The binder covers a largely helical patch on a VapC family toxin from Verrucomicrobiales, part of a type II toxin-antitoxin system. The patch mixes aromatic and aliphatic side chains with many acidic ones. The binder is a nanobody, numbered sequentially along its chain rather than by an antibody scheme. All structures and changes in binding described here come from computation, not experiment.

Target: MKLLLDTCAALWWWDGSSRLSAAAEAALEEQSNEVALHQVTFLEIAIKHSRGKLGIPKAPQALVAEALEEYELAYHRLGDRDIVRLATLPLHHRDPFDRLLIAHALEHSLTVVTSDSKFAEYGVSVLW

Starting nanobody: EVQLVESGGGLVQAGGSLRLSCVASGISSRLYYAAWYRQPPGNERDWVATIWLGSTEYADSVKGRFTVSRDNAKNTLYLQMNSLEPEDTATYYCWDKRRDIWGQGTLVTVSS

A model of the two together, with the target as the first chain:
């Protein structure tokens, strides 16, 4: 399976939080699964940090670089195709970060690891 | 099933050094968020050190003497213990925070 982390799922996984569901944890730790982190999540972490709202005592660059290496994550960058796909999405969310993740997941046939049930309303595969 | 096995304990004279190992095994065996605890004879388990994403923290009683580290290629957590004192005598346990699992422990005895 090809999995894409949302920001909350990533942070809960890295922090060892019980907020991460058992099904999500099992899927993320399955060796045959490829787990991706999107550049939009790095952006969101940077914004949360700049506002004093990141609850993790690491600079965003260090956090993301260490997580990519330690968890052996694929790193996906925002591409023009994602942006084009975004324009066709229904308006169920106002959050541009979530909309970009959804667009990317649809464009690349990824399953999103998220606790947010609204992701499924876009027809993207969701795991939680 | 993920299992943790500690080793490297033994008898050592005060001022000596020991290196403890905690090997994780199972389908997903990485120790992303891990810690060492110790239980002195007749006492409760006390926190010793934590490692998470390259960050380390230490109890005041061991700071400067103990070093926690990890070898990802071997799925092994280490505790380097230097300048050992008789008060360091305890059973040492490895803990995986994410899975909330413990090893069986390894005994360290420091003689004066």
């Amino acid at each position: 399976m090809k999995l894409l982390l949302d920001t909350c799922a990533a942070l809960w996984w890295w922090d060892g939080s019980s907020r991460l569901s058992a099904a999500a944890e099992a899927a993320l730790e399955e060796q045959s699964n490829e787990v991706a982190l999107h550049q939009v999540t790095f952006l969101e972490i940077a914004i949360k940090h700049s506002r004093g709202k990141l609850g993790i005592p690491k600079a965003p660059q260090a956090l993301v670089a260490e997580a990519l290496e330690e968890y052996e994550l694929a790193y996906h960058r925002l591409g023009d195709r994602d942006i084009v796909r975004l324009a066709t999405l229904p308006l169920h969310h106002r959050d541009p970060f979530d909309r970009l993740l959804i667009a990317h997941a649809l464009e690349h046939s990824l399953t999103v690891v998220t606790s947010d049930s609204k992701f499924a309303e876009y027809g993207v595969s969701v795991l939680w | 099933e993920v299992q943790l096995v500690e080793s490297g304990g033994g008898l050592v004279q005060a001022g000596g050094s020991l290196r403890l190992s905690c090997v994780a095994s199972g389908i997903s065996s990485r120790l992303y968020y891990a810690a060492w605890y110790r239980q002195p004879p007749g006492n409760e388990r006390d926190w010793v050190a934590t490692i998470w994403l390259g960050s380390t923290e230490y109890a005041d009683s061991v700071k400067g003497r103990f070093t926690v580290s990890r070898d990802n290629a071997k799925n092994t957590l280490y505790l380097q213990m230097n300048s050992l004192e008789p008060e360091d005598t305890a059973t040492y346990y490895c803990w995986d925070k994410r899975r909330d699992i413990w090893g069986q422990g390894t005994l360290v005895t420091v003689s004066s």

Every mutation is made in the nanobody, on the best design so far, called the template, and is judged against it.

The first design changes arginine 30 to glutamate and tyrosine 32 to aspartate in CDR1, and leucine 53 to glycine in CDR2. Predicted binding is weaker, and no reliable pose emerges. Arg30 had paired with target Glu72, while Tyr32 and Leu53 lay against target Tyr71. Adding negative charge near an acidic surface while removing packing probably accounts for the loss.

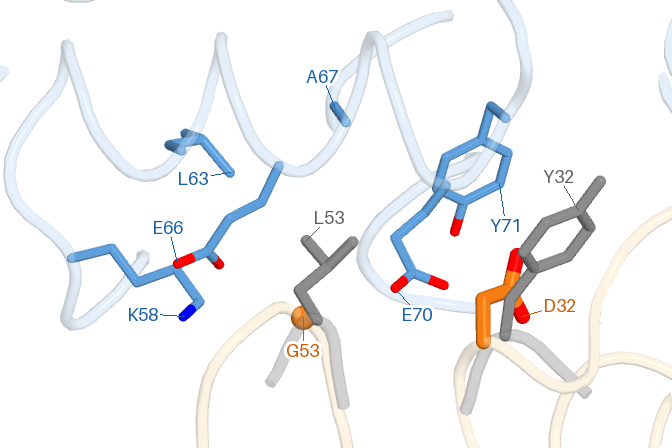
Leucine 53 to glycine and tyrosine 32 to aspartate, overlaid on the earlier pose near target Ala67, Glu70 and Tyr71, with old side chains gray, new ones orange and target residues blue. The close-ups each come from a single predicted structure, whose polar contacts are dashed; some don't hold up in repeat predictions, and the text doesn't count them.

Changing serine 55 to aspartate in CDR2 and arginine 98 to asparagine in CDR3 scores below the template. The placement is uncertain, but Ser55 had hydrogen-bonded to target Lys58, and Arg98 had formed a salt bridge with target Glu25 that neutral asparagine cannot reproduce.

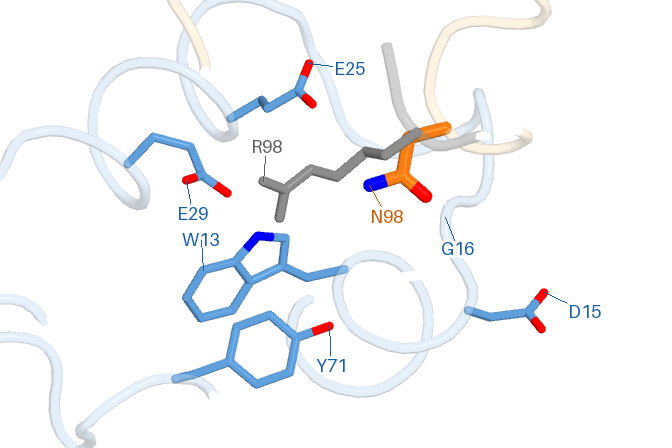
Arginine 98 to asparagine, with target Trp13, Gly16 and Glu25.

With tyrosine 32 to serine and serine 55 to tryptophan, predicted affinity is higher, and this design becomes the template. Ser32 hydrogen-bonds to target Tyr71 instead of packing against it. Trp55 trades a hydrogen bond for broad contact with target Lys58, Ala62, Leu63 and Glu66. Covering this partly nonpolar surface may help, though neither mutation is tested alone.

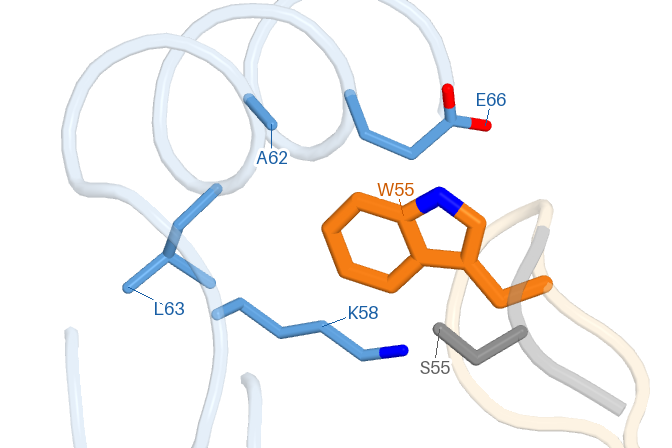
Serine 55 to tryptophan, with target Lys58, Ala62, Leu63 and Glu66.

Serine 32 to arginine and tyrosine 33 to lysine together score above the template, and both are carried forward. Arg32 forms salt bridges with target Glu29 and Glu70 and rests against Tyr71. Lys33 pairs with target Asp15, which tyrosine had only packed against. Both charges complement their surroundings.

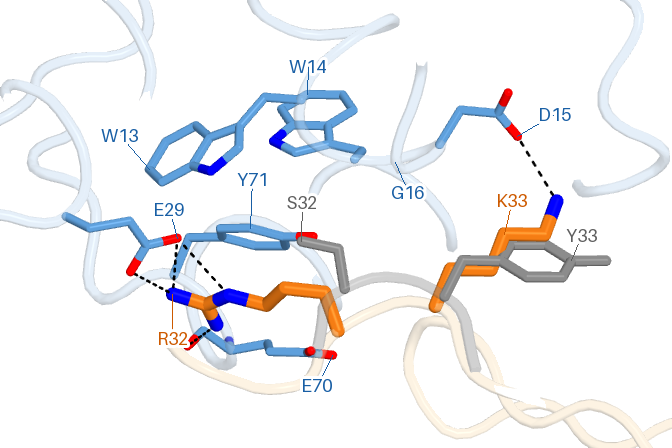
Serine 32 to arginine and tyrosine 33 to lysine, with target Asp15, Glu29, Glu70 and Tyr71.

The next design combines serine 28 to glycine, lysine 33 to tyrosine and tryptophan 55 to arginine. It is far inferior by the score and has no dependable pose. Ser28 had no steady partner, so losing the Lys33 salt bridge and Trp55 packing is the likelier cause.

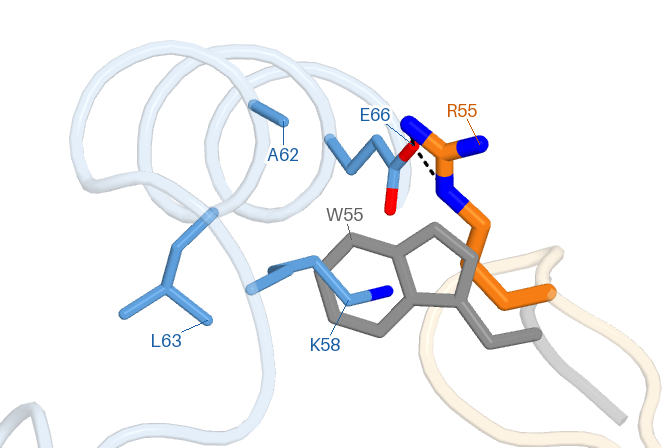
Tryptophan 55 to arginine, with target Lys58, Ala62, Leu63 and Glu66.

Changing arginine 32, lysine 33 and tryptophan 55 each to tyrosine makes predicted binding much weaker. The model cannot place this binder with confidence. Tyrosine offers no positive charge to target Asp15, Glu29 or Glu70, and a smaller ring than tryptophan.

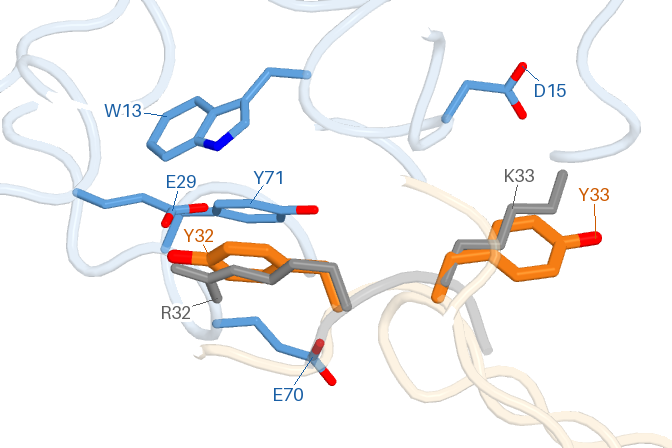
Arginine 32 and lysine 33 to tyrosine, with target Asp15, Glu29, Glu70 and Tyr71.

Serine 28 to glycine, arginine 30 to histidine and lysine 33 to tyrosine give much lower predicted affinity. Gly28 grazes target Glu29, and His30 hydrogen-bonds to it where arginine made only light contact. Tyr33, however, merely brushes target Asp15, and binder Arg99 loses its salt bridge to target Glu25. The recurring losses with Tyr33 suggest that lysine matters here, although other mutations always accompany it.

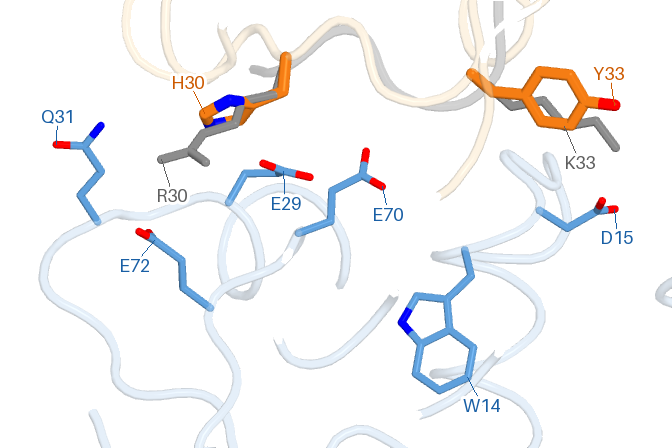
Arginine 30 to histidine and lysine 33 to tyrosine, with target Trp14, Asp15, Glu29 and Glu70.

A design with arginine 32 to isoleucine and glycine 54 to lysine scores far below the template. Isoleucine cannot keep the salt bridges to target Glu29 and Glu70. Gly54 had scarcely reached the target, and without a trustworthy pose the lysine's role is unclear.

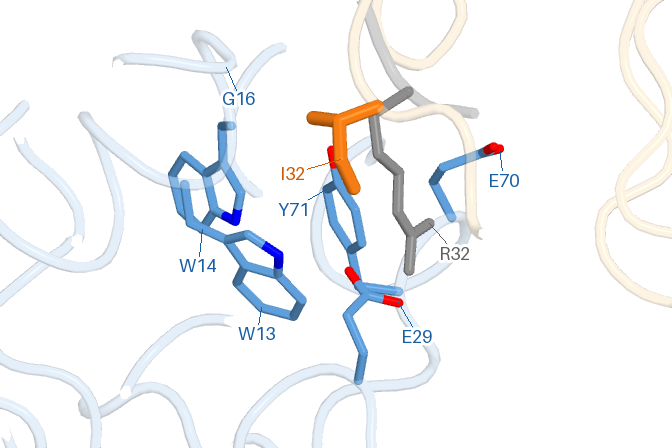
Arginine 32 to isoleucine, with target Trp14, Glu29, Glu70 and Tyr71.

Arginine 32 to aspartate, paired with arginine 99 to lysine in CDR3, is predicted to be very harmful. The pose is unresolved. Lys99 retains the charge that paired with target Glu25, whereas Asp32 reverses the charge that met target Glu29 and Glu70, making repulsion a plausible explanation.

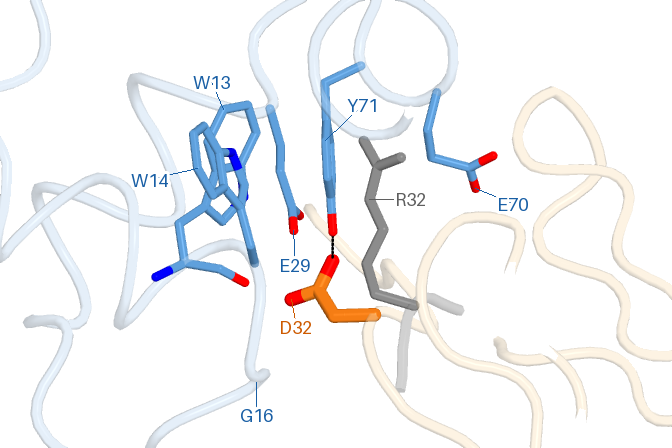
Arginine 32 to aspartate, with target Glu29, Glu70 and Tyr71.

When tryptophan 52 and leucine 53 both change to phenylalanine, predicted binding is weaker. Phe53 extends the leucine's contacts to target Trp14 and Leu63. Phe52 still packs against target Trp14 and Ile56, but lacks the ring NH with which tryptophan can bond to the Trp14 backbone. That lost bond may outweigh the added packing.

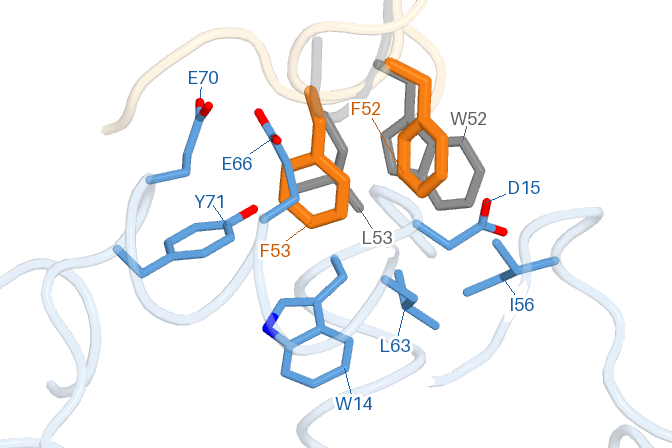
Tryptophan 52 and leucine 53 to phenylalanine, with target Trp14, Ile56, Leu63 and Tyr71.

Changing arginine 32 and leucine 53 to phenylalanine is inferior by the score. Phe53 again reaches target Trp14 and Leu63. Phe32 lies against target Glu70 and Tyr71 but forfeits arginine's salt bridges, and a new link from binder Arg30 to target Glu29 apparently does not compensate.

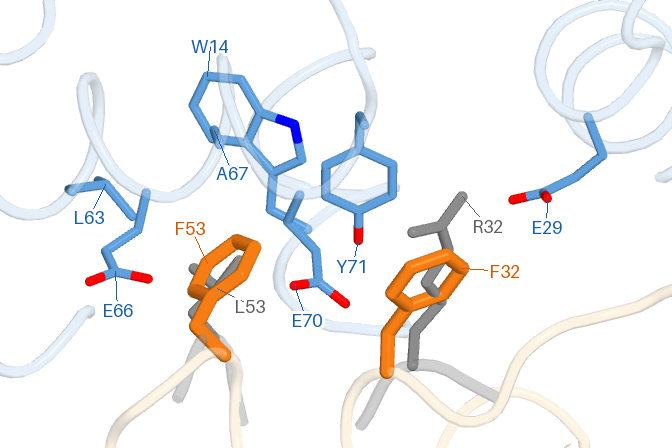
Arginine 32 and leucine 53 to phenylalanine, with target Trp14, Glu29, Glu70 and Tyr71.

Arginine 32 to isoleucine, leucine 53 to phenylalanine and glycine 54 to lysine together make predicted binding much stronger, giving a new template. Ile32 packs against target Glu70 and Tyr71, Phe53 adds contact with target Trp14, and Lys54 runs along target Glu66 to pair with Glu69. Binder Ser29 also gains a hydrogen bond to target Glu25. The earlier design with Ile32 and Lys54 differs only in having Leu53, so phenylalanine is decisive in this setting. Because it did not suffice with other partners, these residues probably work as a group.

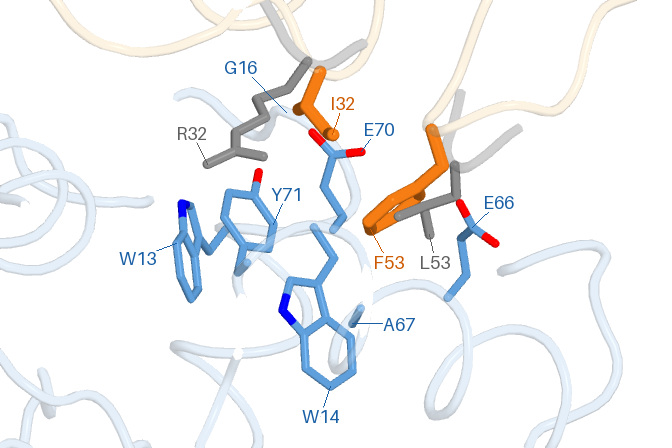
Arginine 32 to isoleucine and leucine 53 to phenylalanine, with target Trp14, Ala67, Glu70 and Tyr71.

Predicted affinity is much lower with serine 29 to aspartate and phenylalanine 53 to asparagine. No convincing pose is found. Aspartate brings negative charge to where serine met target Glu25 and Glu29, and small, polar asparagine seems a poor substitute for a ring against target Trp14 and Tyr71.

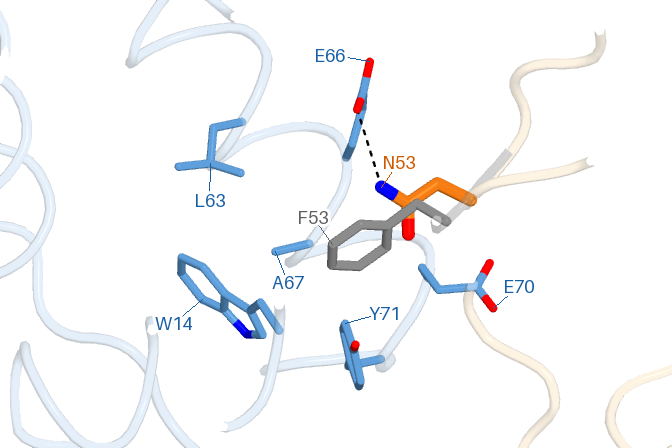
Phenylalanine 53 to asparagine, with target Trp14, Ala67 and Tyr71.

Changing phenylalanine 53 and tryptophan 55 to leucine scores far below the template and leaves the placement in doubt. Both positions stay hydrophobic, which suggests that ring size and shape matter along the target surface from Lys58 to Tyr71.

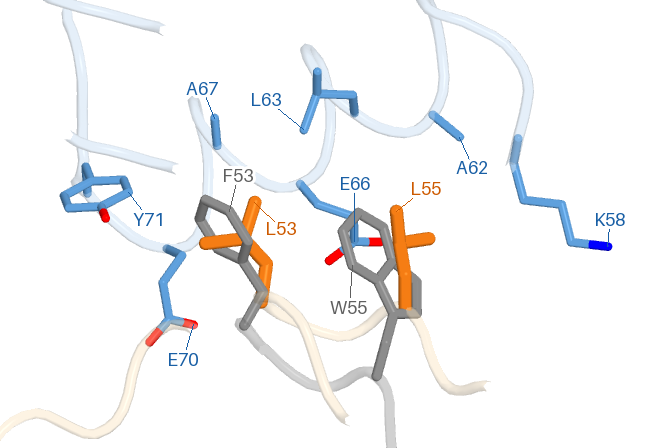
Phenylalanine 53 and tryptophan 55 to leucine, with target Lys58, Ala62, Glu66 and Tyr71.

Reverting phenylalanine 53 to leucine and lysine 54 to glycine is predicted to be very harmful. Leu53 loses contact with target Trp14 and Ala67. Gly54 makes a backbone hydrogen bond to target Glu66 but gives up the Glu69 salt bridge. Ile32 remains, so it is not enough by itself.

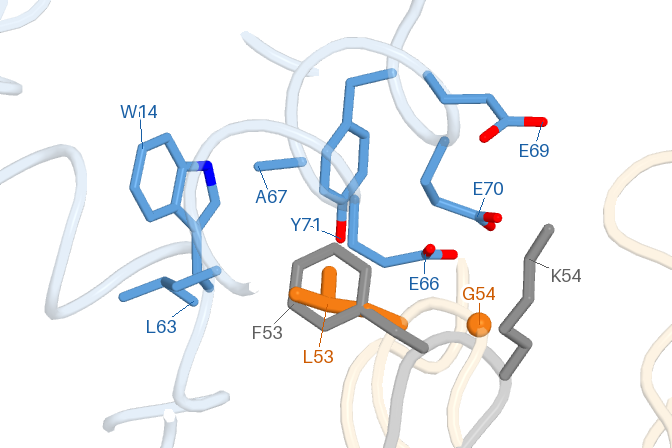
Phenylalanine 53 to leucine and lysine 54 to glycine, with target Trp14, Glu66, Ala67 and Glu69.

With serine 29 to tyrosine and isoleucine 32 to serine, predicted binding is much weaker. Tyr29 touches target Glu29 but loses the hydrogen bond to Glu25. Ser32, workable in an earlier template, only skims the target where isoleucine packed against Glu70 and Tyr71. Either loss could be responsible.

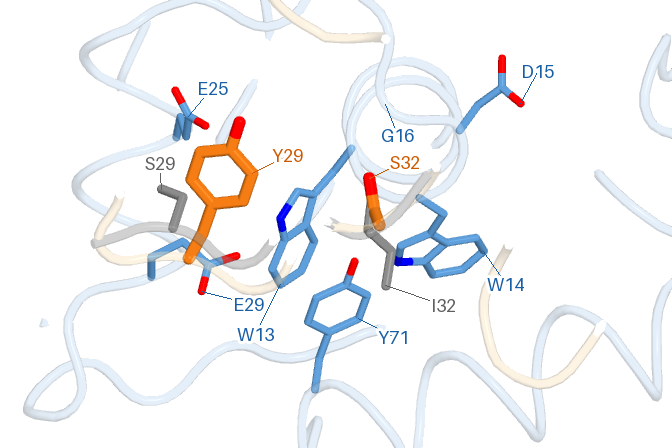
Serine 29 to tyrosine and isoleucine 32 to serine, with target Trp14, Glu25, Glu29 and Tyr71.

The combination of lysine 54 to glycine and tryptophan 55 to arginine is far inferior by the score. Its pose is unreliable, but it removes the charge paired with target Glu69 and the ring covering Ala62. Arginine may also be repelled by target Lys58.

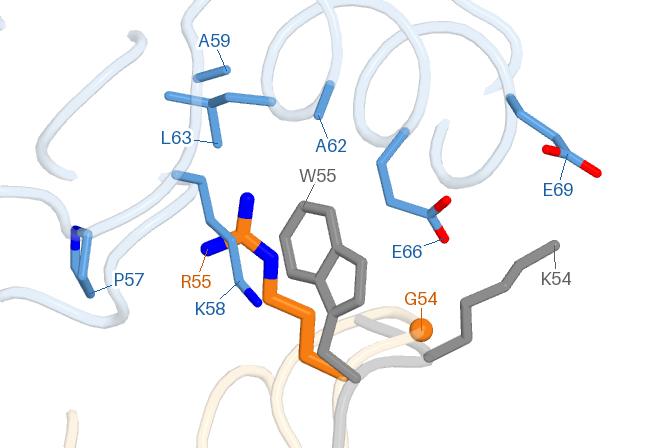
Lysine 54 to glycine and tryptophan 55 to arginine, overlaid on the earlier pose near target Lys58, Ala62, Glu66 and Glu69.

Phenylalanine 53 to methionine with arginine 98 to asparagine gives much lower predicted affinity. Met53 touches the same target residues as the ring did. Asn98 replaces the salt bridge to target Glu25 with a hydrogen bond and loses the bonds to the backbone of target Trp13, Gly16 and Ser17. Binder Ser29 also disengages. The contacts point toward position 98, without clearing methionine.

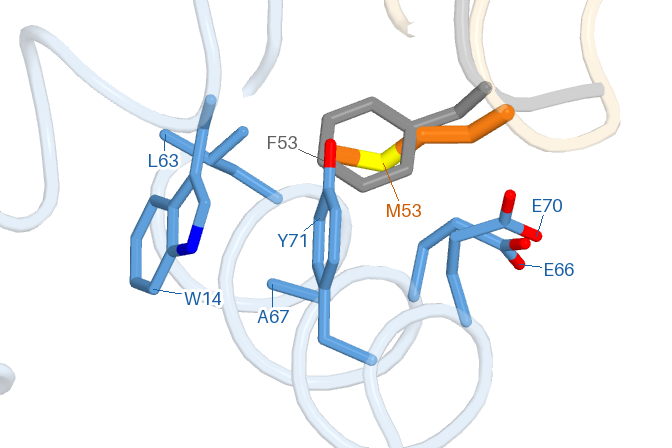
Phenylalanine 53 to methionine, with target Trp14, Ala67, Glu70 and Tyr71.

Changing arginine 30 to serine and arginine 99 to glycine scores far below the template. Arg30 had paired with target Glu29 and Glu70, and Arg99 with target Glu25. Neither replacement keeps a steady contact, presumably because both lack the reach and the charge.

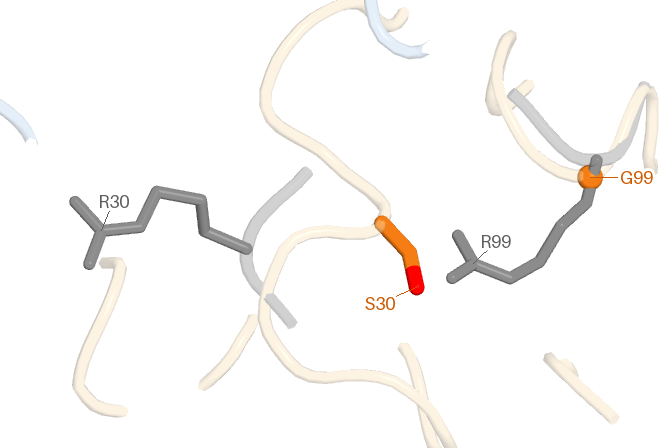
Arginine 30 to serine and arginine 99 to glycine, with the old binder overlaid on the new pose and no target residue near enough to draw.

The best design overall carries Ile32, Lys33, Phe53, Lys54 and Trp55. Its predicted binding is much stronger than that of the starting nanobody, and its interface is modelled with confidence.

Final nanobody: EVQLVESGGGLVQAGGSLRLSCVASGISSRLIKAAWYRQPPGNERDWVATIWFKWTEYADSVKGRFTVSRDNAKNTLYLQMNSLEPEDTATYYCWDKRRDIWGQGTLVTVSS

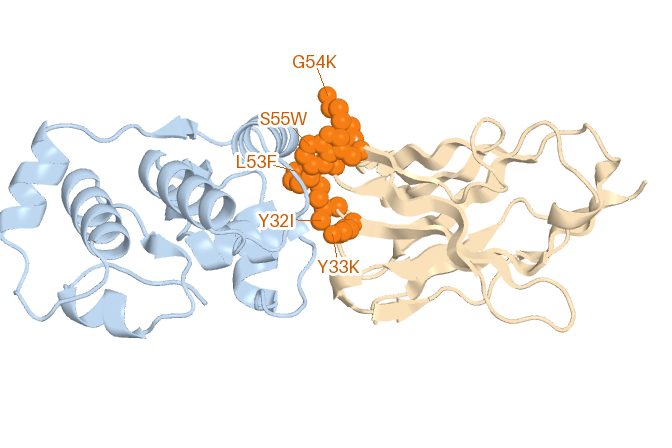
The final complex, with the target pale blue, the binder pale orange and side chains that differ from the start as orange spheres.

For this target, the predictions favor an aromatic CDR2 surrounded by positive charge. Binder Trp52 bonds to the target's Trp14 backbone, Phe53 packs against target Trp14, Ala67 and Tyr71, and Trp55 covers target Lys58, Ala62 and Glu66. Long basic side chains meet the target's acids: Arg30 at Glu29 and Glu70, Lys33 and Lys97 at Asp15, Lys54 at Glu69, and Arg98 and Arg99 at Glu25. Small, polar Ser29 suits its place beside target Glu25. Position 32 depends on context, with isoleucine favored alongside Phe53 and Lys54.

The predictions disfavor acidic residues in CDR1, smaller or charged replacements for the CDR2 rings, and removal of the basic side chains that reach the target. Since every design changes several residues, these preferences are best supported in combination.